# Mutating a minibinder against ribosome-binding factor A

A methionine on a helix near the C-terminus of ribosome-binding factor A lay at the center of the site studied here, with isoleucines and serines nearby. The starting design, an 85-residue helical minibinder, met this surface mainly with its first two helices.

Target sequence: MKKKSSRLIRINEEIKKELSNLIRTELKDPRVNPMTTVVNVHTTSDLKHCKVFISVLGNEEDKEETVNALNKASSFIRTEIARLINLRNTPELKFIKDDSIEQSIHMSKIIDEISKKDE

Starting binder sequence: QSAYEQLLEVIVDILRSAKSPALRREVKRELKAAKRRYFGARDPLYGRLDMINTLLRLAGYVPVPERIRRRARAMKRDALREIAQ

The predicted pose of the binder on its target:
């Protein structure tokens, strides 16, 4: 029971796996925060572009520095991914900041605090 | 000002306008469910629209200042414009 989208799902899973490993073990750029996590990847159906959503623990400057460093290294990272996944046409990578985990926690805290402290 | 910050500002104002304990409990329950849908949404733009629609619905029976309803309607207009692109 395979649909067209199952190919993209597998490709996204492979890219996410190899990116996570490469960032953890092979990138030596000190501007990449060691607490960087690949949250999700989204590859276009023509396989030309892949958005990589990353979570970085730290202030906004740490997040921007990490995102900028990853995007500057994107051609190198793309080449390494191409070798590991055996794609004929490996997508161009764009790294995007994902603050959603921190925002979810912060929103819950605000809802709880305001609804509790009315007096 | 980011979309997150705009949503949060409206949420705060709605909660502060819910004066009775029963209304506050209901609004809190609705906002927590909306938060889960917003952060769990596959498409961020549709997730934002869902949250905005929730805020507008709550503002329909929570006595909020009119400026808050206007802000939420403006946010909805902007989100719909982005979706149409």
């Amino acid at each position: 029971m395979k649909k067209k989208s199952s190919r993209l799902i597998r490709i996204n899973e492979e890219i996410k796996k190899e990116l996570s490993n490469l960032i953890r073990t092979e990138l030596k750029d000190p501007r990449v925060n060691p607490m960087t996590t690949v949250v999700n990847v989204h590859t276009t159906s023509d396989l030309k572009h892949c958005k990589v959503f990353i979570s970085v623990l730290g202030n906004e400057e740490d997040k921007e520095e990490t995102v900028n460093a990853l995007n500057k290294a994107s051609s190198f990272i793309r080449t390494e991914i191409a070798r590991l996944i055996n794609l004929r046409n490996t997508p161009e990578l764009k790294f995007i900041k994902d603050d959603s985990i921190e925002q979810s926690i912060h929103m819950s805290k605000i809802i709880d605090e305001i609804s509790k402290k009315d007096e | 000002q980011s979309a997150y910050e705009q949503l949060l500002e409206v949420i705060v104002d709605i909660l502060r306008s819910a004066k009775s304990p029963a209304l506050r409990r209901e609004v809190k329950r609705e906002l927590k469910a909306a938060k889960r849908r917003y952060f769990g949404a596959r498409d961020p733009l549709y997730g934002r629209l869902d949250m905005i629609n929730t805020l507008l619905r709550l503002a329909g029976y929570v006595p909020v200042p009119e400026r808050i309803r206007r802000r939420a309607r403006a946010m909805k207009r902007d989100a719909l414009r982005e979706i149409a692109q």

All structures and binding effects were model predictions, and experiments might show otherwise. Each trial mutated the best binder so far, called the reference, which was replaced only when a variant was predicted to bind better.

## Trial 1: Val12Tyr, Lys19Arg and Met51Arg

Binder Val12, in helix 1, packed against target Ile114. Lys19, in a loop, had no stable contact, and Met51, in helix 3, grazed target Met107. Next to the reference, the variant was predicted to bind far worse. No reliable pose emerged. A bulky ring beside Ile114 or a charge beside Met107 may have disrupted nonpolar packing.

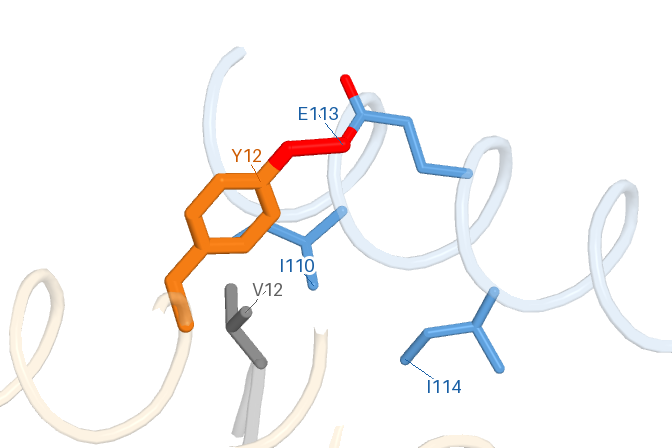
Val12Tyr near target Ile110, Glu113 and Ile114, with the old side chain gray, the new one orange and target residues blue. These views use one predicted model apiece and draw its polar contacts as dashes; the text goes by what most predictions agree on, which may be fewer bonds.

## Trial 2: Tyr4Asn and Phe39Lys

Binder Tyr4, in helix 1, lay against target Gln103 and Met107, hydrogen bonding to their backbones and to His106. Phe39, in helix 2, covered target Ser100, Gln103, Ser104 and Met107. Predicted affinity fell sharply, and the binder could not be placed with confidence. Replacing both rings with polar side chains probably uncovered the methionine.

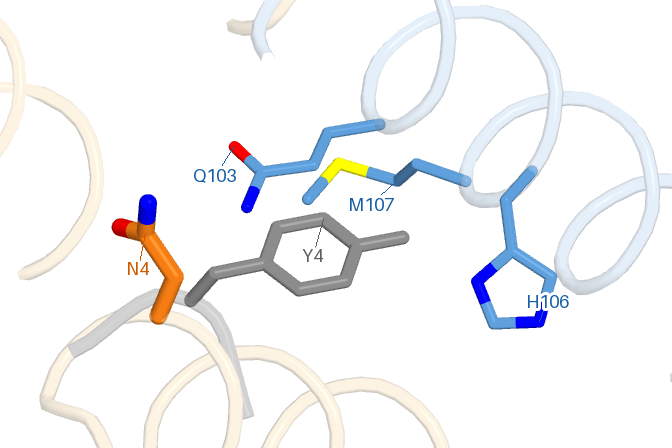
Tyr4Asn beside target Gln103, His106 and Met107.

## Trial 3: Lys28Thr

Binder Lys28, in helix 2, lay along target Ile111, Asp112 and Ser115 and formed a salt bridge with Asp112. With threonine there, the binder was predicted to bind much more loosely. Its pose became uncertain. Threonine is short, uncharged and less suited to helices, so it probably could not replace lysine's long reach across this surface.

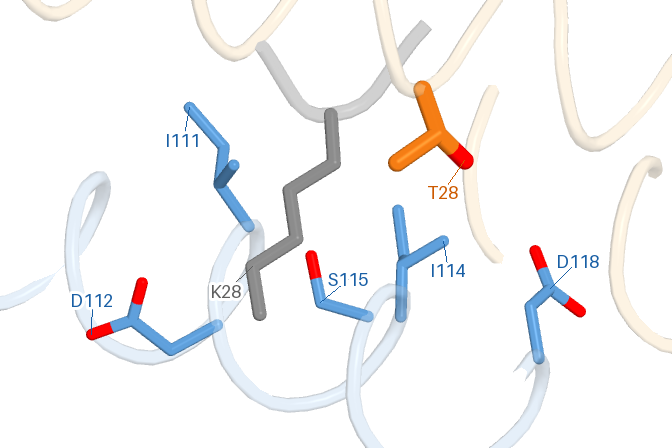
Lys28Thr near target Ile111, Asp112 and Ser115.

## Trial 4: Tyr4Phe and Phe39Asn

These mutations removed the hydrogen-bonding hydroxyl of binder Tyr4 and the ring that covered target Ser100, Gln103, Ser104 and Met107. Carrying both, the binder was expected to attach less firmly.

Phe4 still packed on target Gln103 and Met107, while Asn39 only hydrogen bonded to Ser104. The pose shifted, bringing binder Tyr38 and Met51 against Met107 but breaking the Lys28 salt bridge and the Lys35 bond to target Ser104. The small amide was probably a poor substitute for a broad ring.

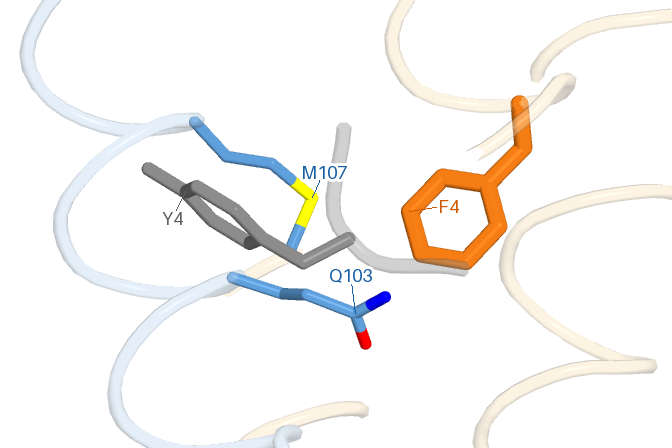
Tyr4Phe beside target Gln103 and Met107.

## Trial 5: Lys35Trp and Phe39Leu

Binder Lys35, in helix 2, hydrogen bonded to target Ser104 and Ser108 and packed on Met107 and Ser108. One turn away, Phe39 also touched Met107. In the model, the variant behaved as a severely compromised binder, with no dependable pose. Tryptophan may have been too bulky to reach between the serines, and leucine offered less surface than phenylalanine.

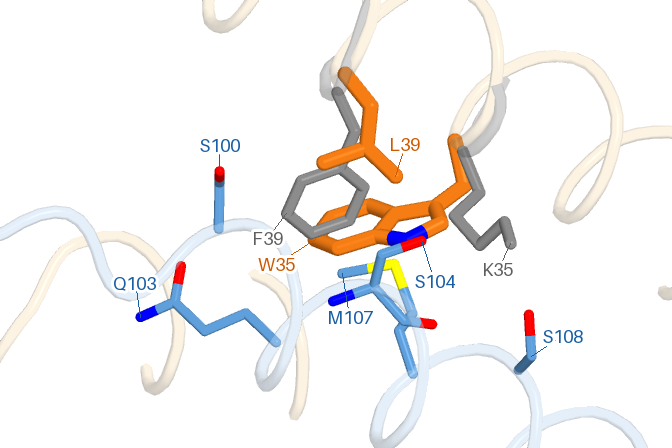
Lys35Trp and Phe39Leu near target Ser100, Gln103, Ser104, Met107 and Ser108.

## Trial 6: Lys19Gly and Leu31Phe

Binder Lys19 made no lasting contact, while Leu31, in helix 2, packed on target Ile111. The variant was predicted to bind about as well as the reference and was not kept. Gly19 stayed off the interface and Phe31 only brushed Ile111, so the larger ring apparently added no useful packing.

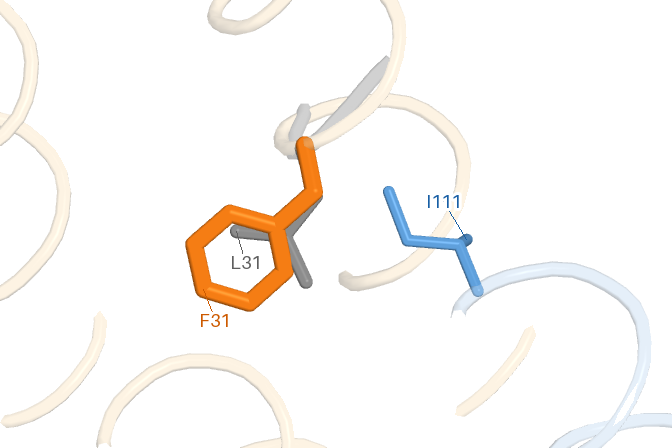
Leu31Phe beside target Ile111.

## Trial 7: Leu31Lys, Lys32Leu and Lys35Leu

In binder helix 2, Leu31 and Lys32 both touched target Ile111, Lys32 paired with Asp112, and Lys35 bonded to Ser104 and Ser108. Computed affinity was greatly diminished, and no credible pose was found. The mutations put a charge by the isoleucine and nonpolar groups by the aspartate and serines, probably mismatching the surface.

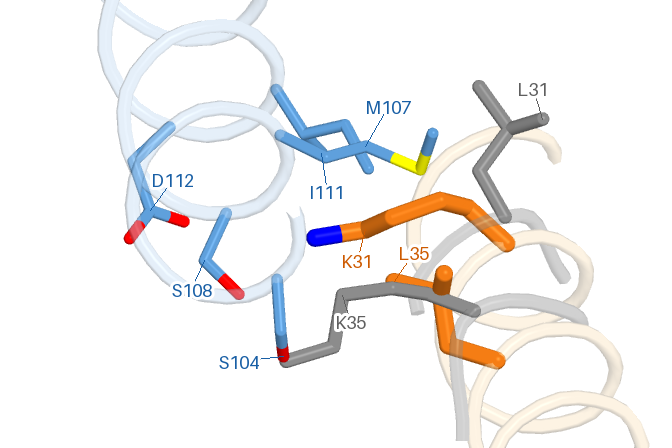
Leu31Lys and Lys35Leu near target Ser104, Met107, Ser108, Ile111 and Asp112.

## Trial 8: Met51Phe

Binder Met51 reached only the edge of target Met107. With phenylalanine in its place, the binder was predicted to bind more tightly, and this variant became the reference.

Phe51 packed against Met107, probably because a rigid aromatic face suits methionine's polarizable sulfur. Binder Asp43 and Tyr46 also gained contact with His42, on a target strand, extending the interface beyond the helix.

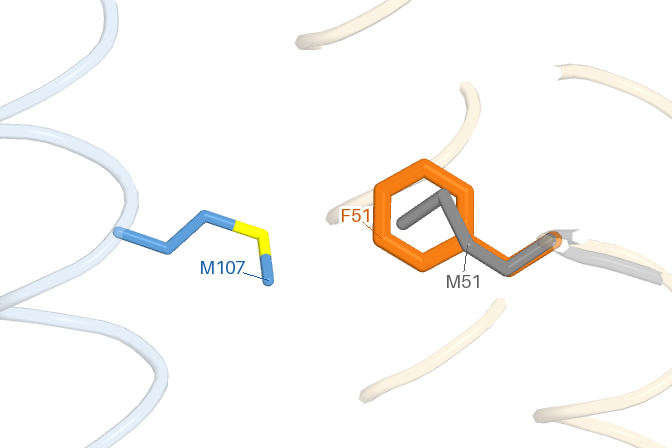
Met51Phe beside target Met107.

## Trial 9: Tyr4Ser, Arg16Asn and Asp43Asn

Binder Tyr4 packed and hydrogen bonded around target Gln103, His106 and Met107. Arg16, in helix 1, touched target Ile114 and paired with Asp118. Asp43, in a loop, paired with target Lys4 and bonded to His42. Carrying these mutations, the binder was expected to attach far less firmly. Its position was unresolved, plausibly because ring packing and charge pairing were removed together.

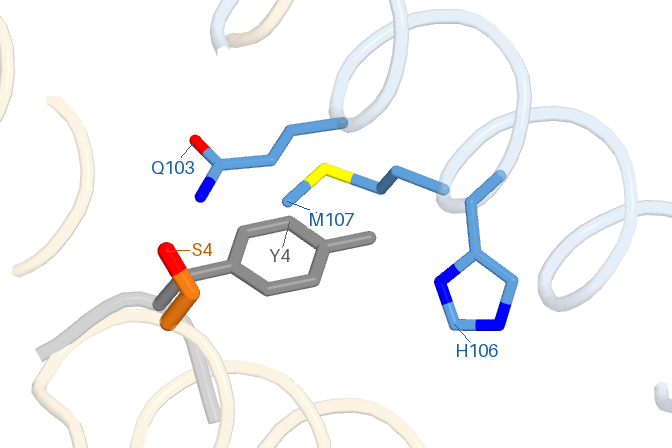
Tyr4Ser beside target Gln103, His106 and Met107.

## Trial 10: Lys35Arg

Binder Lys35 bridged target Ser104 and Ser108 while resting on Met107. The variant was modelled as equivalent to the reference, so lysine stayed. Arg35 preserved the packing and bonded to both the side chain and backbone of Ser104, though no longer to Ser108. Either long, basic side chain seemed to suit this spot.

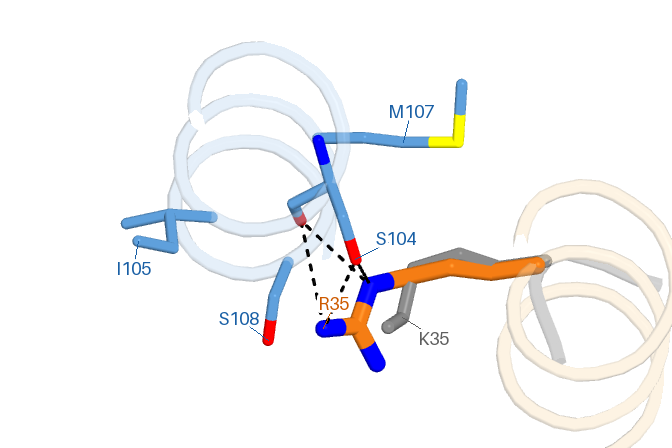
Lys35Arg near target Ser104, Met107 and Ser108.

## Trial 11: Leu15Trp, Arg24His and Phe39Asp

Binder Leu15, in helix 1, packed on target Ile111 and Ile114. Arg24, in helix 2, touched target Ser115 and paired with Asp118, while Phe39 covered the stretch from Ser100 to Met107. Against the reference, predicted binding was much worse, with no trustworthy pose. Crowding at the isoleucines, a lost salt bridge and a charge near Met107 could each have contributed.

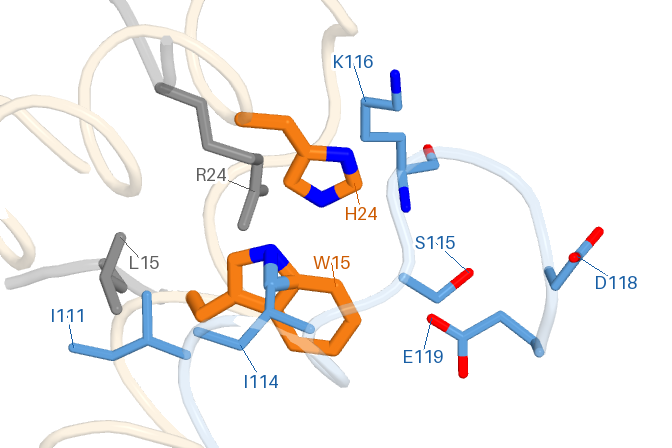
Leu15Trp and Arg24His near target Ile111, Ile114, Ser115 and Asp118.

## Trial 12: Leu8Met and Leu31Glu

Binder Leu8, in helix 1, packed on target Met107 and Ile110, and Leu31 now only grazed Ile111. Predicted affinity dropped steeply. Met8 kept Met107 but lost Ile110, Glu31 lay against Ile111, and binder Tyr4 moved toward target Ser100 and Ser104, losing its earlier hydrogen bonds. A carboxylate against isoleucine was a plausible cost, although its effect was not isolated.

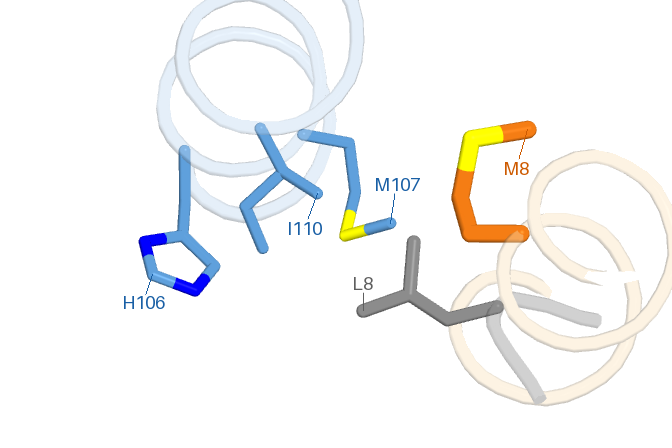
Leu8Met near target His106, Met107 and Ile110.

## Trial 13: Leu31Phe

Binder Leu31, in light contact with target Ile111, was this time mutated alone. With phenylalanine there, the binder was predicted to bind far more loosely, and no convincing pose remained. The same mutation had been tolerated in trial 6, alongside Gly19 and with Met51. The new Phe51 may have left less room for another ring, but the contacts did not explain the difference.

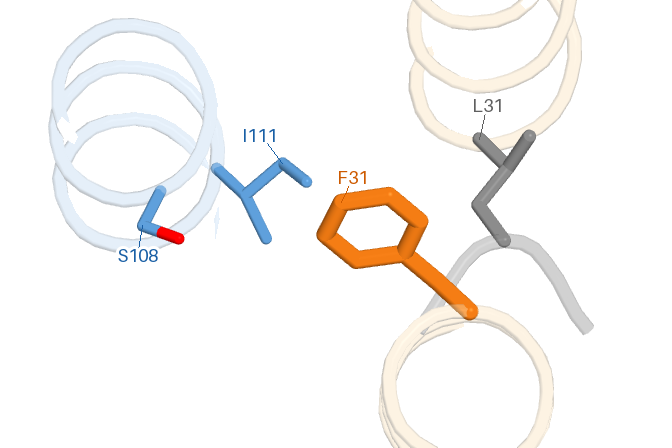
Leu31Phe near target Ser108 and Ile111.

## Trial 14: Glu82Lys and Gln85Val

Binder Glu82, in helix 4, packed on target Lys51 and hydrogen bonded to it through the backbone. The terminal Gln85 skimmed target Thr44, His49 and Lys51. Carrying both mutations, the binder was expected to attach much less firmly. The model could not settle on a pose, perhaps because Lys82 brought a like charge up to target Lys51.

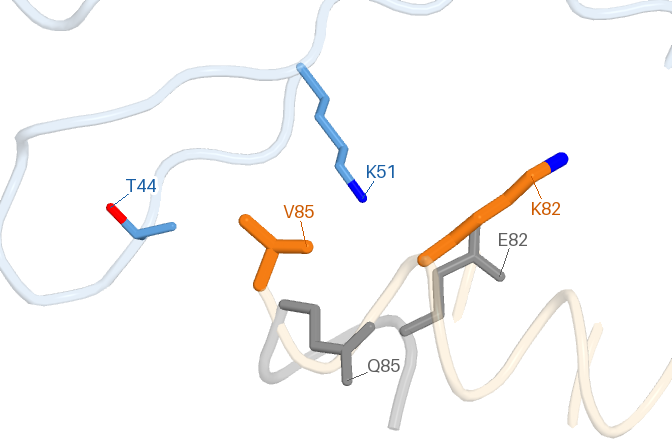
Glu82Lys and Gln85Val near target Thr44 and Lys51.

## Trial 15: Tyr4Phe and Pro44Ile

Binder Tyr4 packed on and hydrogen bonded to target Gln103, His106 and Met107. Pro44, in helix 3, rested on target Asn40 and Phe53. The variant behaved as an improved binder in the prediction and became the reference.

Phe4 kept the packing without the hydrogen bonds, and binder Leu8 gained contact with target His106. Ile44 retained proline's contacts and added a backbone hydrogen bond to Asn40, possibly through the amide hydrogen that proline lacks. Neither mutation could be credited alone, but the hydroxyl appeared dispensable here, pointing to Phe39Asn as the likelier problem in trial 4.

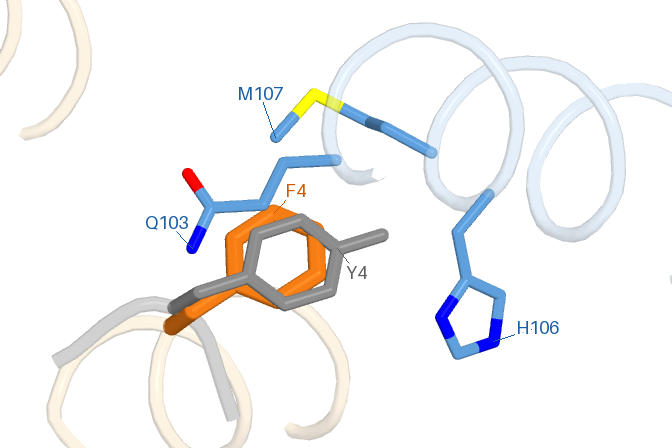
Tyr4Phe beside target Gln103, His106 and Met107.

## Trial 16: Phe4Tyr and Leu45Ala

Binder Phe4 lay on target Gln103, His106 and Met107, and Leu45, in helix 3, on target His42 and Phe53. Next to the reference, the variant was predicted to bind far worse.

Tyr4 regained hydrogen bonds to Gln103 and His106, but Ala45 made no stable contact, and binder Asp43 let go of target His42. Since earlier references had accommodated tyrosine, lost leucine packing on the strands was the more likely cause.

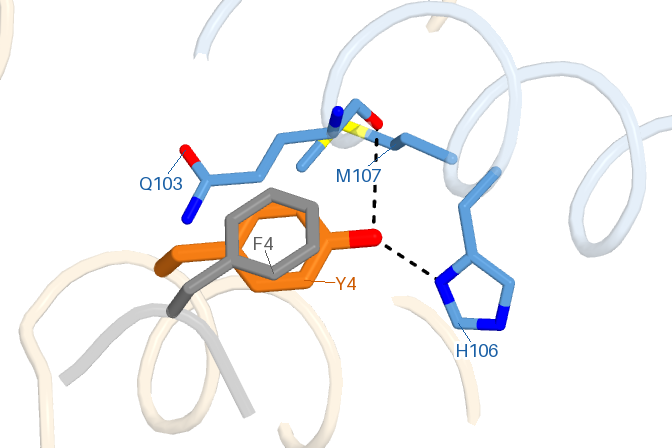
Phe4Tyr beside target Gln103, His106 and Met107.

## Trial 17: Asp43Leu and Gln85Ile

Binder Asp43 packed on and hydrogen bonded to target His42, while Gln85 lightly touched target Thr44, His49 and Lys51. Computed affinity was markedly reduced.

Leu43 packed on target Ile9 instead, and Ile85 had no steady partner. Binder Ile44, Leu45 and Glu82 also lost contacts with target Asn40, Phe53 and Lys51, respectively. The aspartate may have held this region in register along the strands.

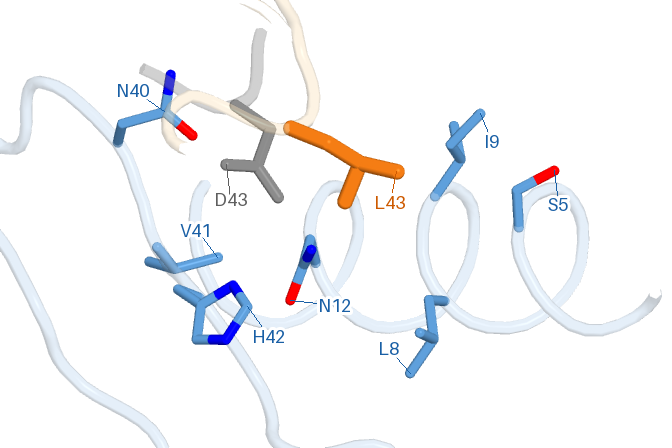
Asp43Leu near target Ile9, Asn12, Asn40 and His42.

## Trial 18: Leu8Glu and Lys32Glu

Binder Leu8 packed on target His106 and Met107, and Lys32 touched Ile111 and paired with Asp112. With both glutamates in place, the binder was predicted to bind about as before, and the reference was unchanged.

Glu8 hydrogen bonded to His106 and packed on it and Ile110. Glu32 still touched Ile111 but placed a like charge near Asp112. The new hydrogen bond may have offset this, or the original salt bridge may have contributed little.

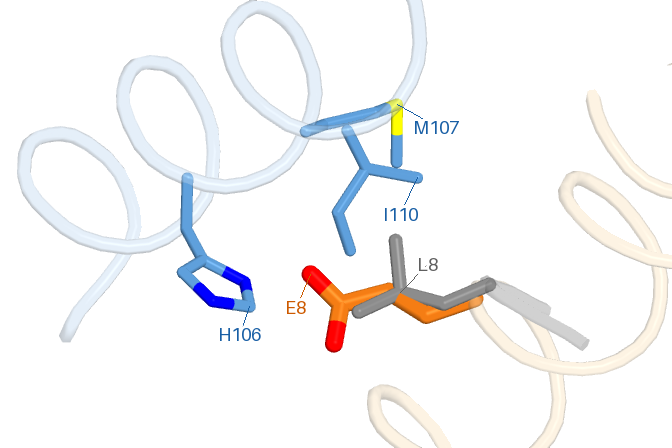
Leu8Glu near target His106, Met107 and Ile110.

## Trial 19: Leu15Ile, Ile83Leu and Ala84Glu

Binder Leu15 packed on target Ile114. In helix 4, Ile83 touched target His42 and bonded to it through the backbone, while Ala84 grazed target Thr44. Carrying these mutations, the binder was expected to attach more firmly, and the variant became the reference.

Ile15 and Leu83 preserved the old contacts. Glu84 formed a salt bridge with target Lys2 and hydrogen bonded to the side chain and backbone of Ser45, making it a plausible but unproven source of the gain. Binder Asp43 gained a bond to target Asn12, and Lys28 exchanged its salt bridge for hydrogen bonds to target Ser115 and the Ile111 backbone.

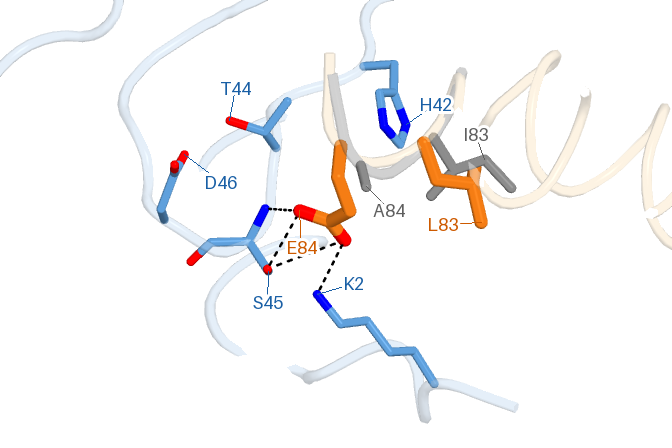
Ile83Leu and Ala84Glu near target Lys2, His42, Thr44 and Ser45.

## The final design and what the target favored

The best design carried Tyr4Phe, Leu15Ile, Pro44Ile, Met51Phe, Ile83Leu and Ala84Glu. It had a confidently modelled interface and was predicted to bind far better than the starting design.

Final binder sequence: QSAFEQLLEVIVDIIRSAKSPALRREVKRELKAAKRRYFGARDILYGRLDFINTLLRLAGYVPVPERIRRRARAMKRDALRELEQ

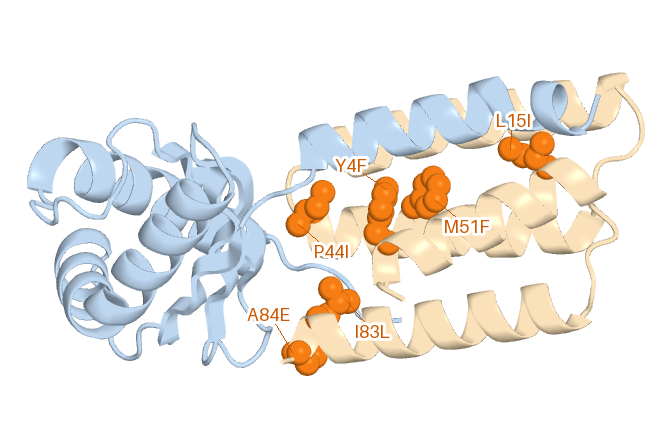
The final complex, with the target pale blue, the binder pale orange and side chains that differ from the start shown as orange spheres.

The predictions favored aromatic rings at binder positions 4, 39 and 51 around target Met107, with Phe51 the only improvement isolated to one mutation. Target Ile111 and Ile114 were best met by moderately sized aliphatic residues at binder positions 12, 15 and 31. Long, basic side chains suited positions 28 and 35, where they could pack along the target helix and reach its serines. Positions 8 and 32 were more forgiving, accepting glutamate together.

On the target's strands and nearby loops, the predictions favored nonpolar Ile44 and Leu45 against target Phe53, Asp43 beside target His42, and glutamates at binder positions 82 and 84 facing target Lys51 and Lys2.

Although mostly tested in combination, the changes to avoid were small or charged replacements for the rings around Met107, bulky or charged residues at positions 12, 15 and 31, shortening Lys28 or Leu45, and removing the acids at positions 43 and 82.